Designing a minibinder against a glycosyltransferase 2-like protein

The target is a glycosyltransferase 2-like domain-containing protein from Xanthomonadaceae.

Target sequence: MSAPLPLSGVVITRNEADRIGRCLDSMRGLCAELLVVDSGSTDDTVAVATAHGARVVHQDWLGYAAQKTFANTLAAHDWLLLLDADEWLSPGTADAIRALFSDGRVEQADAWLLTRRNRFLGHRLRGGEPMERLVRAGWRYLPSQVHERPDLAGKTVRALDADFEHDTSRSHAEHVAKLSRYAQLWAQQRAEAGKRAGALDGPLHAAAYLLKQYLLRGAFVDGAAGWRFHCAQAGYVLEKYRRLRALSRNL

Starting binder: DLQSELYRLYYDVKDEAYETGEYNDDYFNIWQGDFYYALRNKPLDDEALEKIIEIMKKYLKKLKKR

Predicted starting complex, target first:
């Protein structure tokens, strides 16, 4: 068992008692410090985080970018490992990070991309998302209430062949509800921009989505969970265009 | 370097997709997966990186027209 690296694990959280323990455990022993910034949990999140070795600091919610930037300023070490509370390191990633530090390669960049692997109903989906998760201290995010964007100006970014896991949603129902909200926002934005939809736009785009996923991208290797995921996504496409058509007809 | 430029451009595409409401579109998510393989399966030479950057710039231009 190797000694911890001079590395701070940094997590922002609210009401993640059921998930934060796994997040912190995946970094325990790798990071010399685990830092959690909590924005007002009403469940056992703080107690769970403390029990899993984290230093917990309270900060009222500032928005995603400002919250992450603030949390990063509290870290004690020159390198930060960033995870959301619903994320955890994949097997082998700690070893990849240790190797990066031990041979000095970590200094070749300001940020290292890890690959986020999305899980749906316990099943790992194909593909991944590159994200800057190993970064220098003081790493900042640009102000945004909708999403966070790293401040990449003047930064050198390299990829590390290492994964981390992400729970996309706690349940199928939660996932569908989230997609319905996104469909409503999408339709409102496009209607305000003067876009319109015909009766066949939804069905044709949904069919095209499923065809692309199953015939061109090989989504059939994701099994029954993959089918459920992509059916929910196709439903989202249908709802997007149905809502846009309804808004466009009422204008 | 070109790798860093590619990642900055990737975020420009994400930001534009967000502002037009396309960020949660599955076409964008599939394209994001292709970008993942381009960055992870180095070494890409400078010529390959420049071609990918050109493709992403064209896609960004299309998003801005929506």
């Amino acid at each position: 068992m190797s000694a911890p690296l001079p590395l701070s694990g940094v997590v922002i959280t609210r009401n993640e008692a059921d998930r934060i323990g796994r997040c912190l455990d995946s970094m325990r022993g790798l990071c010399a410090e685990l830092l959690v910034v909590d924005s007002g949990s009403t469940d056992d999140t703080v107690a769970v985080a403390t029990a899993h070795g984290a230093r917990v600091v309270h900060q009222d919610w500032l928005g995603y970018a400002a919250q992450k930037t603030f949390a990063n300023t509290l870290a004690a070490h020159d390198w930060l490992l960033l995870l959301d509370a619903d994320e955890w390191l994949s097997p082998g990633t700690a070893d990849a990070i240790r190797a990066l530090f031990s041979d000095g390669r970590v200094e070749q960049a300001d940020a290292w991309l890890l690959t986020r692997r999305n899980r749906f109903l316990g099943h790992r989906l194909r593909g991944g998302e590159p994200m800057e998760r190993l970064v220098r201290a003081g790493w900042r995010y640009l102000p945004s209430q909708v999403h966070e964007r790293p401040d990449l100006a003047g930064k050198t970014v390299r990829a590390l062949d290492a994964d981390f896991e992400h729970d996309t949603s706690r349940s199928h129902a939660e996932h569908v509800a989230k997609l319905s909200r996104y469909a409503q926002l999408w339709a409102q934005q496009r209607a305000e921009a003067g876009k319109r939809a015909g009766a066949l736009d939804g069905p044709l785009h949904a069919a095209a989505y499923l065809l692309k996923q199953y015939l061109l991208r090989g989504a059939f290797v994701d099994g029954a969970a993959g089918w459920r995921f992509h059916c929910a996504q196709a439903g989202y496409v249908l709802e997007k265009y149905r809502r846009l058509r309804a808004l466009s007809r009422n204008l | 370097d070109l790798q860093s430029e590619l990642y900055r451009l990737y975020y420009d595409v994400k930001d534009e997709a967000y502002e037009t409401g396309e960020y949660n579109d599955d076409y964008f998510n599939i394209w994001q997966g292709d970008f993942y393989y381009a960055l992870r399966n180095k070494p890409l030479d400078d010529e390959a990186l420049e071609k990918i950057i050109e493709i992403m710039k064209k896609y960004l231009k299309k998003l801005k027209k929506r």

All structures and binding effects here are computed, and only experiments could confirm them.

1. What does p.Gly21Trp/p.Tyr36Gln do in the binder's loop and second helix? Prediction: The design ranks about level with the start, which remains the working design. Trp21 lies against target Tyr182, Leu185 and Trp186, but the backbone hydrogen bonds to Trp186 and Gln189 give way to one with Tyr236. Gln36 touches target Thr115 and Gly128, as tyrosine did.

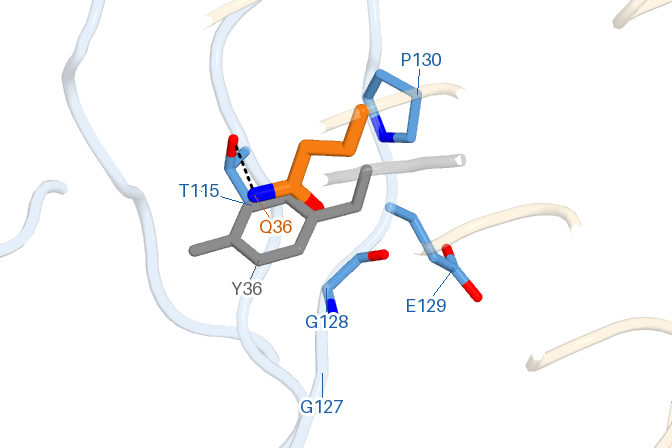
The p.Tyr36Gln site near target Thr115 and Gly128, with the old side chain gray, the new one orange and target residues blue. Throughout, dashed lines are the polar contacts of just the one model drawn; the text counts only contacts that most of the models share.

2. How does p.Arg8Leu/p.Asn24Tyr, in the first helix and loop, compare? Prediction: Modelled binding is essentially unchanged, and neither mutation is kept. Leu8 still meets target Leu152 but cannot make arginine's hydrogen bond to the Lys155 backbone. Where Asn24 only grazed target Tyr236, tyrosine rests against it, Leu179 and Tyr182. Gain and loss may cancel.

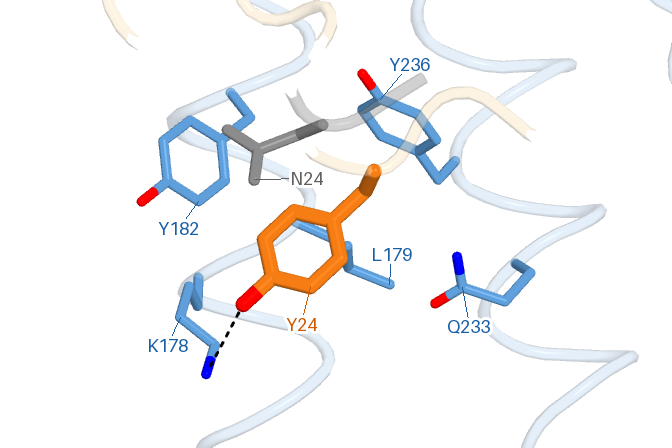
The p.Asn24Tyr site with target Leu179, Tyr182 and Tyr236.

3. What follows from p.Glu19Lys/p.Gln32Lys, which adds a lysine to each helix? Prediction: The modelled interface improves, and this becomes the working design. Glu19 hardly reached target Gln189, whereas Lys19 hydrogen-bonds to it through the backbone and contacts Gln145. Position 32 stays peripheral, brushing target Gly128. The contacts point toward Lys19, but neither mutation is tested alone.

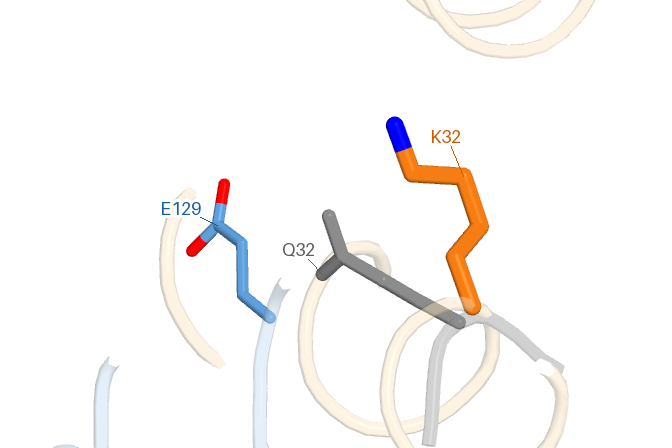
The p.Gln32Lys site beside target Glu129.

4. What about p.Tyr37Trp/p.Arg66Ile, in the second helix and at the C-terminus? Prediction: The ranking hardly moves, so the working design stands. Neither aromatic residue at position 37 makes lasting contact with the target. Ile66 removes a positive charge near target Arg190 but also gives up most of the contact there.

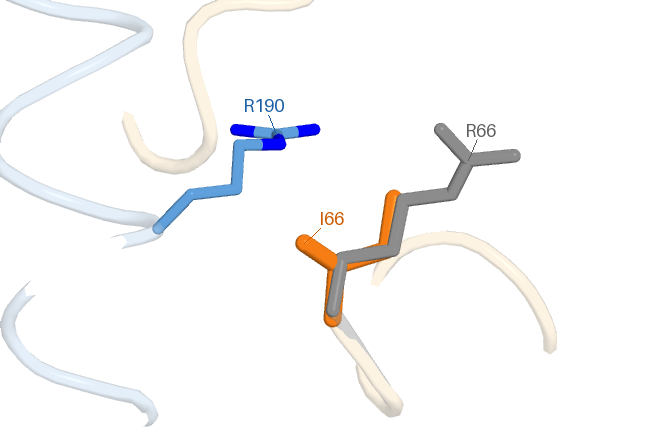
The p.Arg66Ile site beside target Arg190.

5. What happens with p.Ile30Asp in the second helix? Prediction: The binder is predicted to bind much more tightly, and the mutation is carried forward. Isoleucine only skimmed target Arg217, while aspartate forms a salt bridge with Lys212. A carboxylate probably suits this positively charged patch better than a hydrocarbon does. Binder Glu22 also trades a salt bridge with target Arg190 for a hydrogen bond to Tyr236.

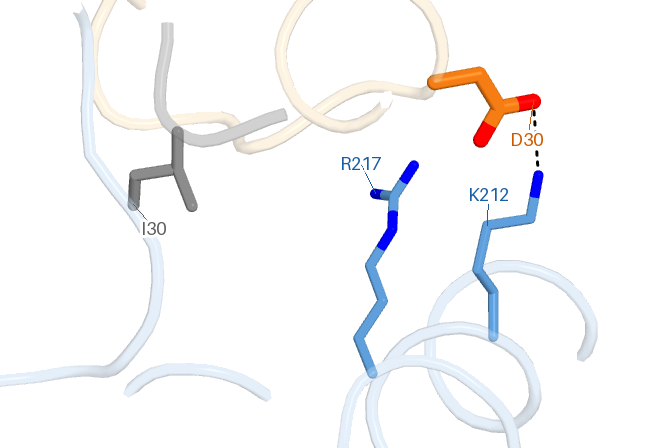
The p.Ile30Asp site with target Lys212 and Arg217, the old binder laid onto the new pose.

6. How does p.Tyr27Asp fare in the nearby loop? Prediction: It comes out far behind and is dropped. Tyr27 lay against target Tyr209 and Val237, and aspartate exchanges that packing for a salt bridge with Lys212. The ring's hydrophobic contact is probably worth more, especially as binder Asp30 already pairs with that lysine.

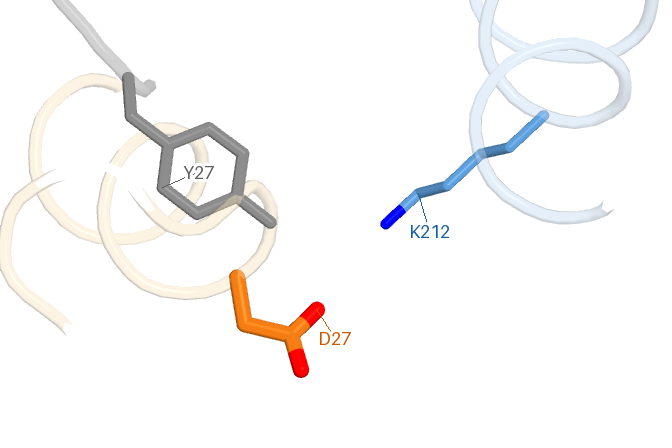
The p.Tyr27Asp site with target Lys212, the old binder laid onto the new pose.

7. What is the effect of p.Phe35Trp in the second helix? Prediction: It is expected to hurt, and Phe35 stays. Phenylalanine sits against target Pro130, but tryptophan finds no stable partner. Binder Tyr10 and Lys14 also lose their polar links to target Glu129, suggesting that the larger ring disturbs the local fit.

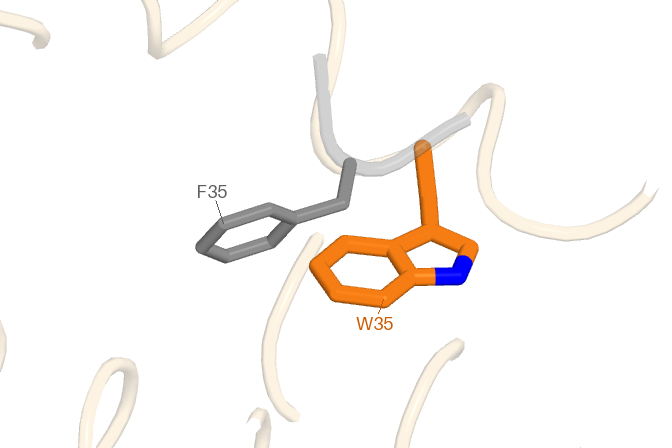
The p.Phe35Trp site, the old binder laid onto the new pose, with no target residue close enough to draw.

8. Where does p.Thr20Lys/p.Gly33Glu, one mutation in each helix, leave the design? Prediction: It ranks higher and becomes the working design. Lys20 lies along target Arg190, which threonine scarcely reached. Glu33 forms a salt bridge with target Arg126 and contacts Arg217, where glycine offered little. Binder Phe28 also settles against target Arg126 and Phe229. The gain cannot be assigned to either mutation alone.

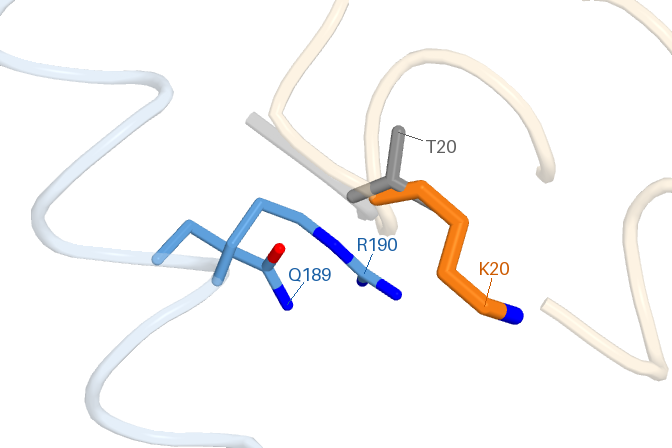
The p.Thr20Lys site with target Gln189 and Arg190.

9. What does p.Tyr7Arg/p.Tyr23Phe do in the first helix and loop? Prediction: The modelled interface deteriorates sharply, and both tyrosines are retained. Tyr7 nestled among target Leu113, Leu152 and Val157 and hydrogen-bonded to Glu132, including its backbone. Arginine forms a salt bridge with Glu132 but loses Leu152. Phe23 keeps target Val146 while losing Tyr182 and Leu185. Reduced packing at either site could be responsible.

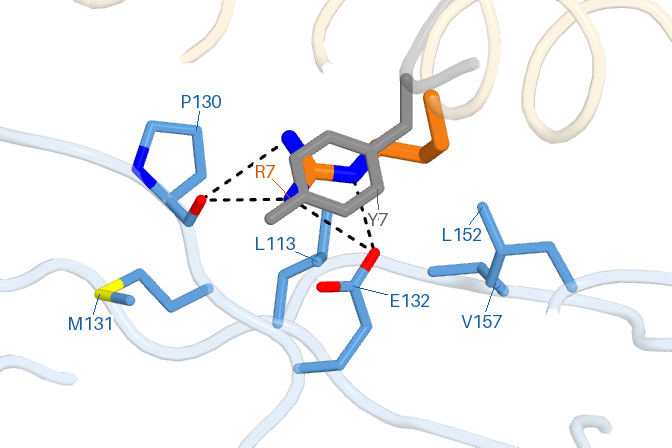
The p.Tyr7Arg site with target Leu113, Glu132, Leu152 and Val157.

10. How does p.Asp12Tyr in the first helix compare? Prediction: The binder is expected to bind far more weakly, so Asp12 stays. Its salt bridge with target Arg149 disappears, and tyrosine makes no lasting contact in return. Neighboring binder Tyr11 also loses its backbone hydrogen bond to Arg149. The charge pair probably helps anchor this helix against the target loop.

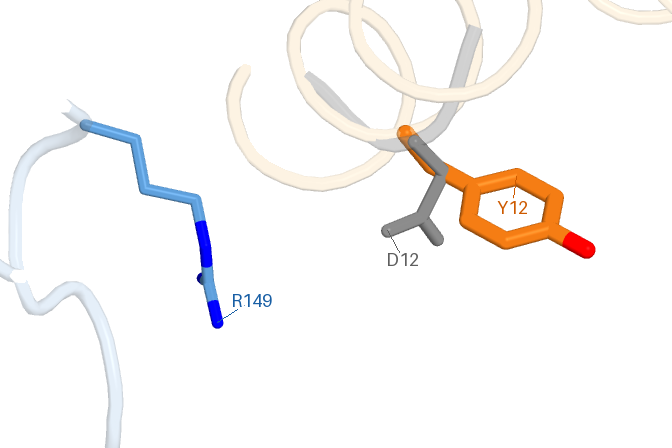
The p.Asp12Tyr site beside target Arg149.

11. What about p.Lys14Tyr, further along that helix? Prediction: It ranks much lower and is not kept. Tyrosine preserves the contact with target His147 but cannot replace lysine's salt bridge with Glu129. Binder Tyr10 loses its hold on Glu129 too, so the positive charge may support a small polar network.

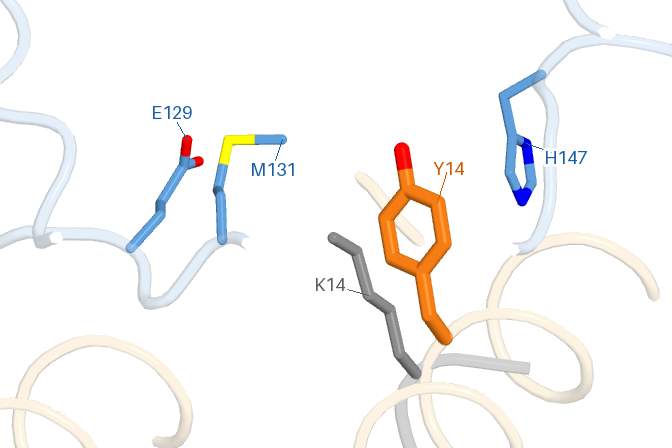
The p.Lys14Tyr site with target Glu129 and His147.

12. What follows from p.Tyr10Leu/p.Glu22Pro in the first helix and loop? Prediction: The pair is expected to hurt considerably and is discarded. Tyr10 leaned on target Glu129 and hydrogen-bonded to it, while the shorter, nonpolar leucine has no stable contact. Pro22 loses glutamate's marginal contacts with target Trp186, Tyr236 and Lys240. Proline may also constrain the loop, since binder Lys19 and Lys20 lose contacts nearby.

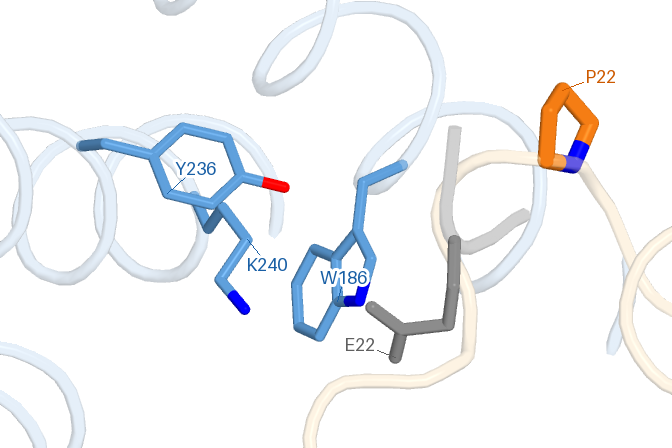
The p.Glu22Pro site with target Trp186, Tyr236 and Lys240.

13. What does the charge reversal p.Glu33Arg do in the second helix? Prediction: The designs come out about even, and the working design keeps Glu33. Arginine loses the salt bridge with target Arg126 but still lies against Arg217, despite their like charges. That bridge therefore seems dispensable, and it is a doubtful explanation for the gain in step 8.

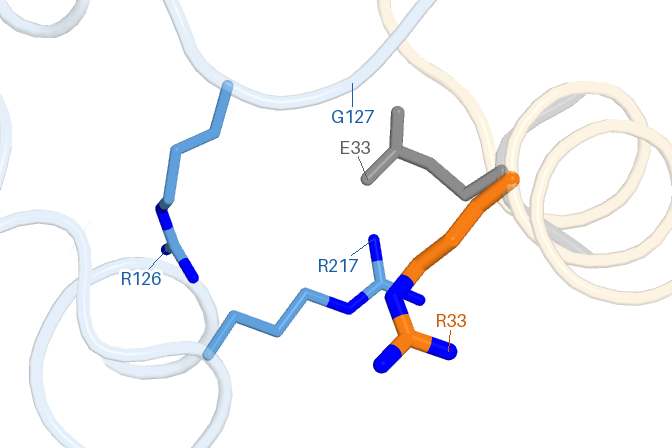
The p.Glu33Arg site with target Arg126 and Arg217.

14. How does p.Tyr18Pro/p.Tyr23Phe fare in the first helix and loop? Prediction: It falls well behind, leaving the working design unchanged. Pro18 keeps target Val146 but loses His147, and proline can distort a helix. Phe23 gives up its packing with target Val146, Tyr182 and Leu185, making only a backbone hydrogen bond to Tyr236. Phe23 also appears in step 9, but never alone, so its share of the loss is uncertain.

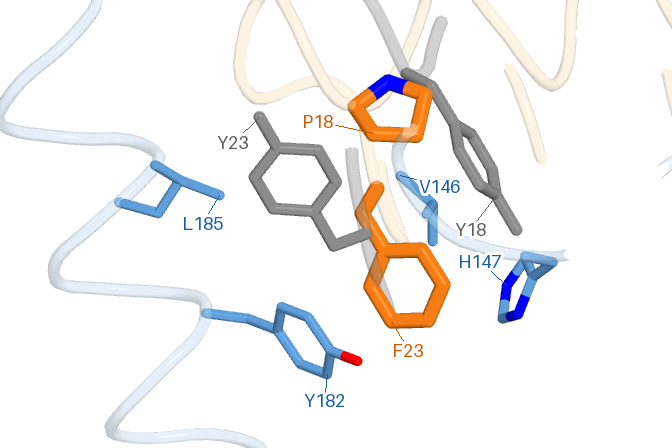
The p.Tyr18Pro/p.Tyr23Phe sites with target Val146, His147, Tyr182 and Leu185.

15. What happens with p.Tyr11Arg/p.Tyr23Lys in the first helix and loop? Prediction: The design ranks far lower and is set aside. Tyr11 fitted against target His147, Arg149, Pro150 and Leu152, and Tyr23 against Val146, Tyr182 and Leu185. The mutant cannot be placed reliably on the target, so its new contacts are unknown. Replacing both well-packed rings with flexible, charged side chains plausibly removes important anchors.

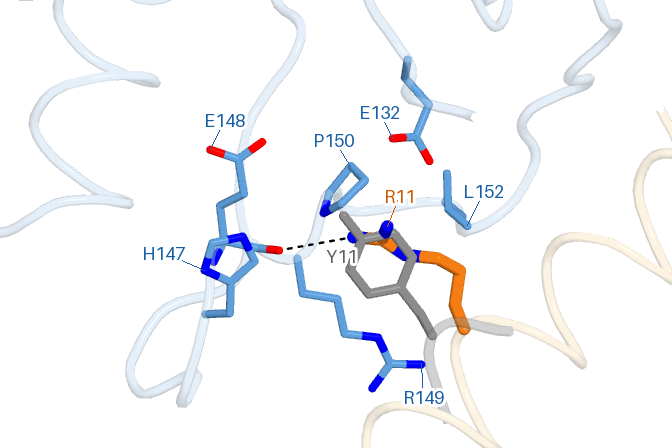
The p.Tyr11Arg site with target His147, Arg149, Pro150 and Leu152.

The best design overall is the one from step 8, carrying p.Glu19Lys/p.Thr20Lys/p.Ile30Asp/p.Gln32Lys/p.Gly33Glu. It ranks far above the start, and its interface is predicted with confidence.

Final binder: DLQSELYRLYYDVKDEAYKKGEYNDDYFNDWKEDFYYALRNKPLDDEALEKIIEIMKKYLKKLKKR

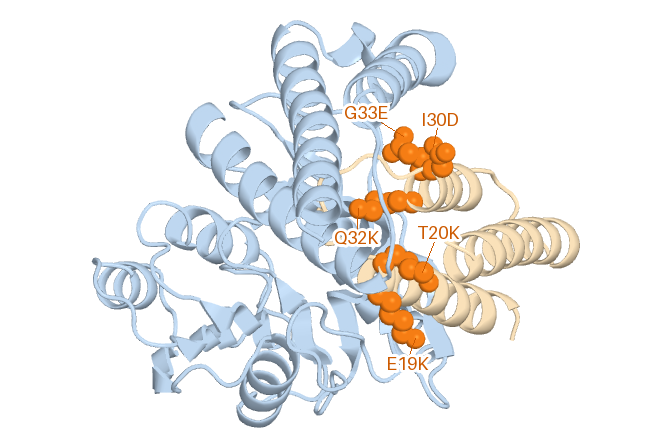
The final complex, with the target pale blue, the binder pale orange and side chains that differ from the start as orange spheres.

For this target, the predictions favor matched charges alongside aromatic packing. Single mutations give the clearest evidence. The binder benefits from acidic residues at position 30, facing target Lys212 and Arg217, and at 12, facing Arg149, and from a basic residue at 14, facing Glu129. Binder Tyr27 suits the surface around target Tyr209 and Val237, and Phe35 fits against Pro130.

Paired mutations less directly support keeping binder Tyr7, Tyr10, Tyr11, Tyr18 and Tyr23, and including Lys19 and Lys20 near target Gln189 and Arg190. Binder position 33 accepts either charge, and the pairs tried at 21 and 36, 8 and 24, and 37 and 66 make little difference. The predictions argue against trading a packed ring for a charge, replacing the salt bridges at 12 or 14 with tyrosine, and enlarging Phe35. Prolines at 18 and 22 also look unfavorable, though neither is tested alone.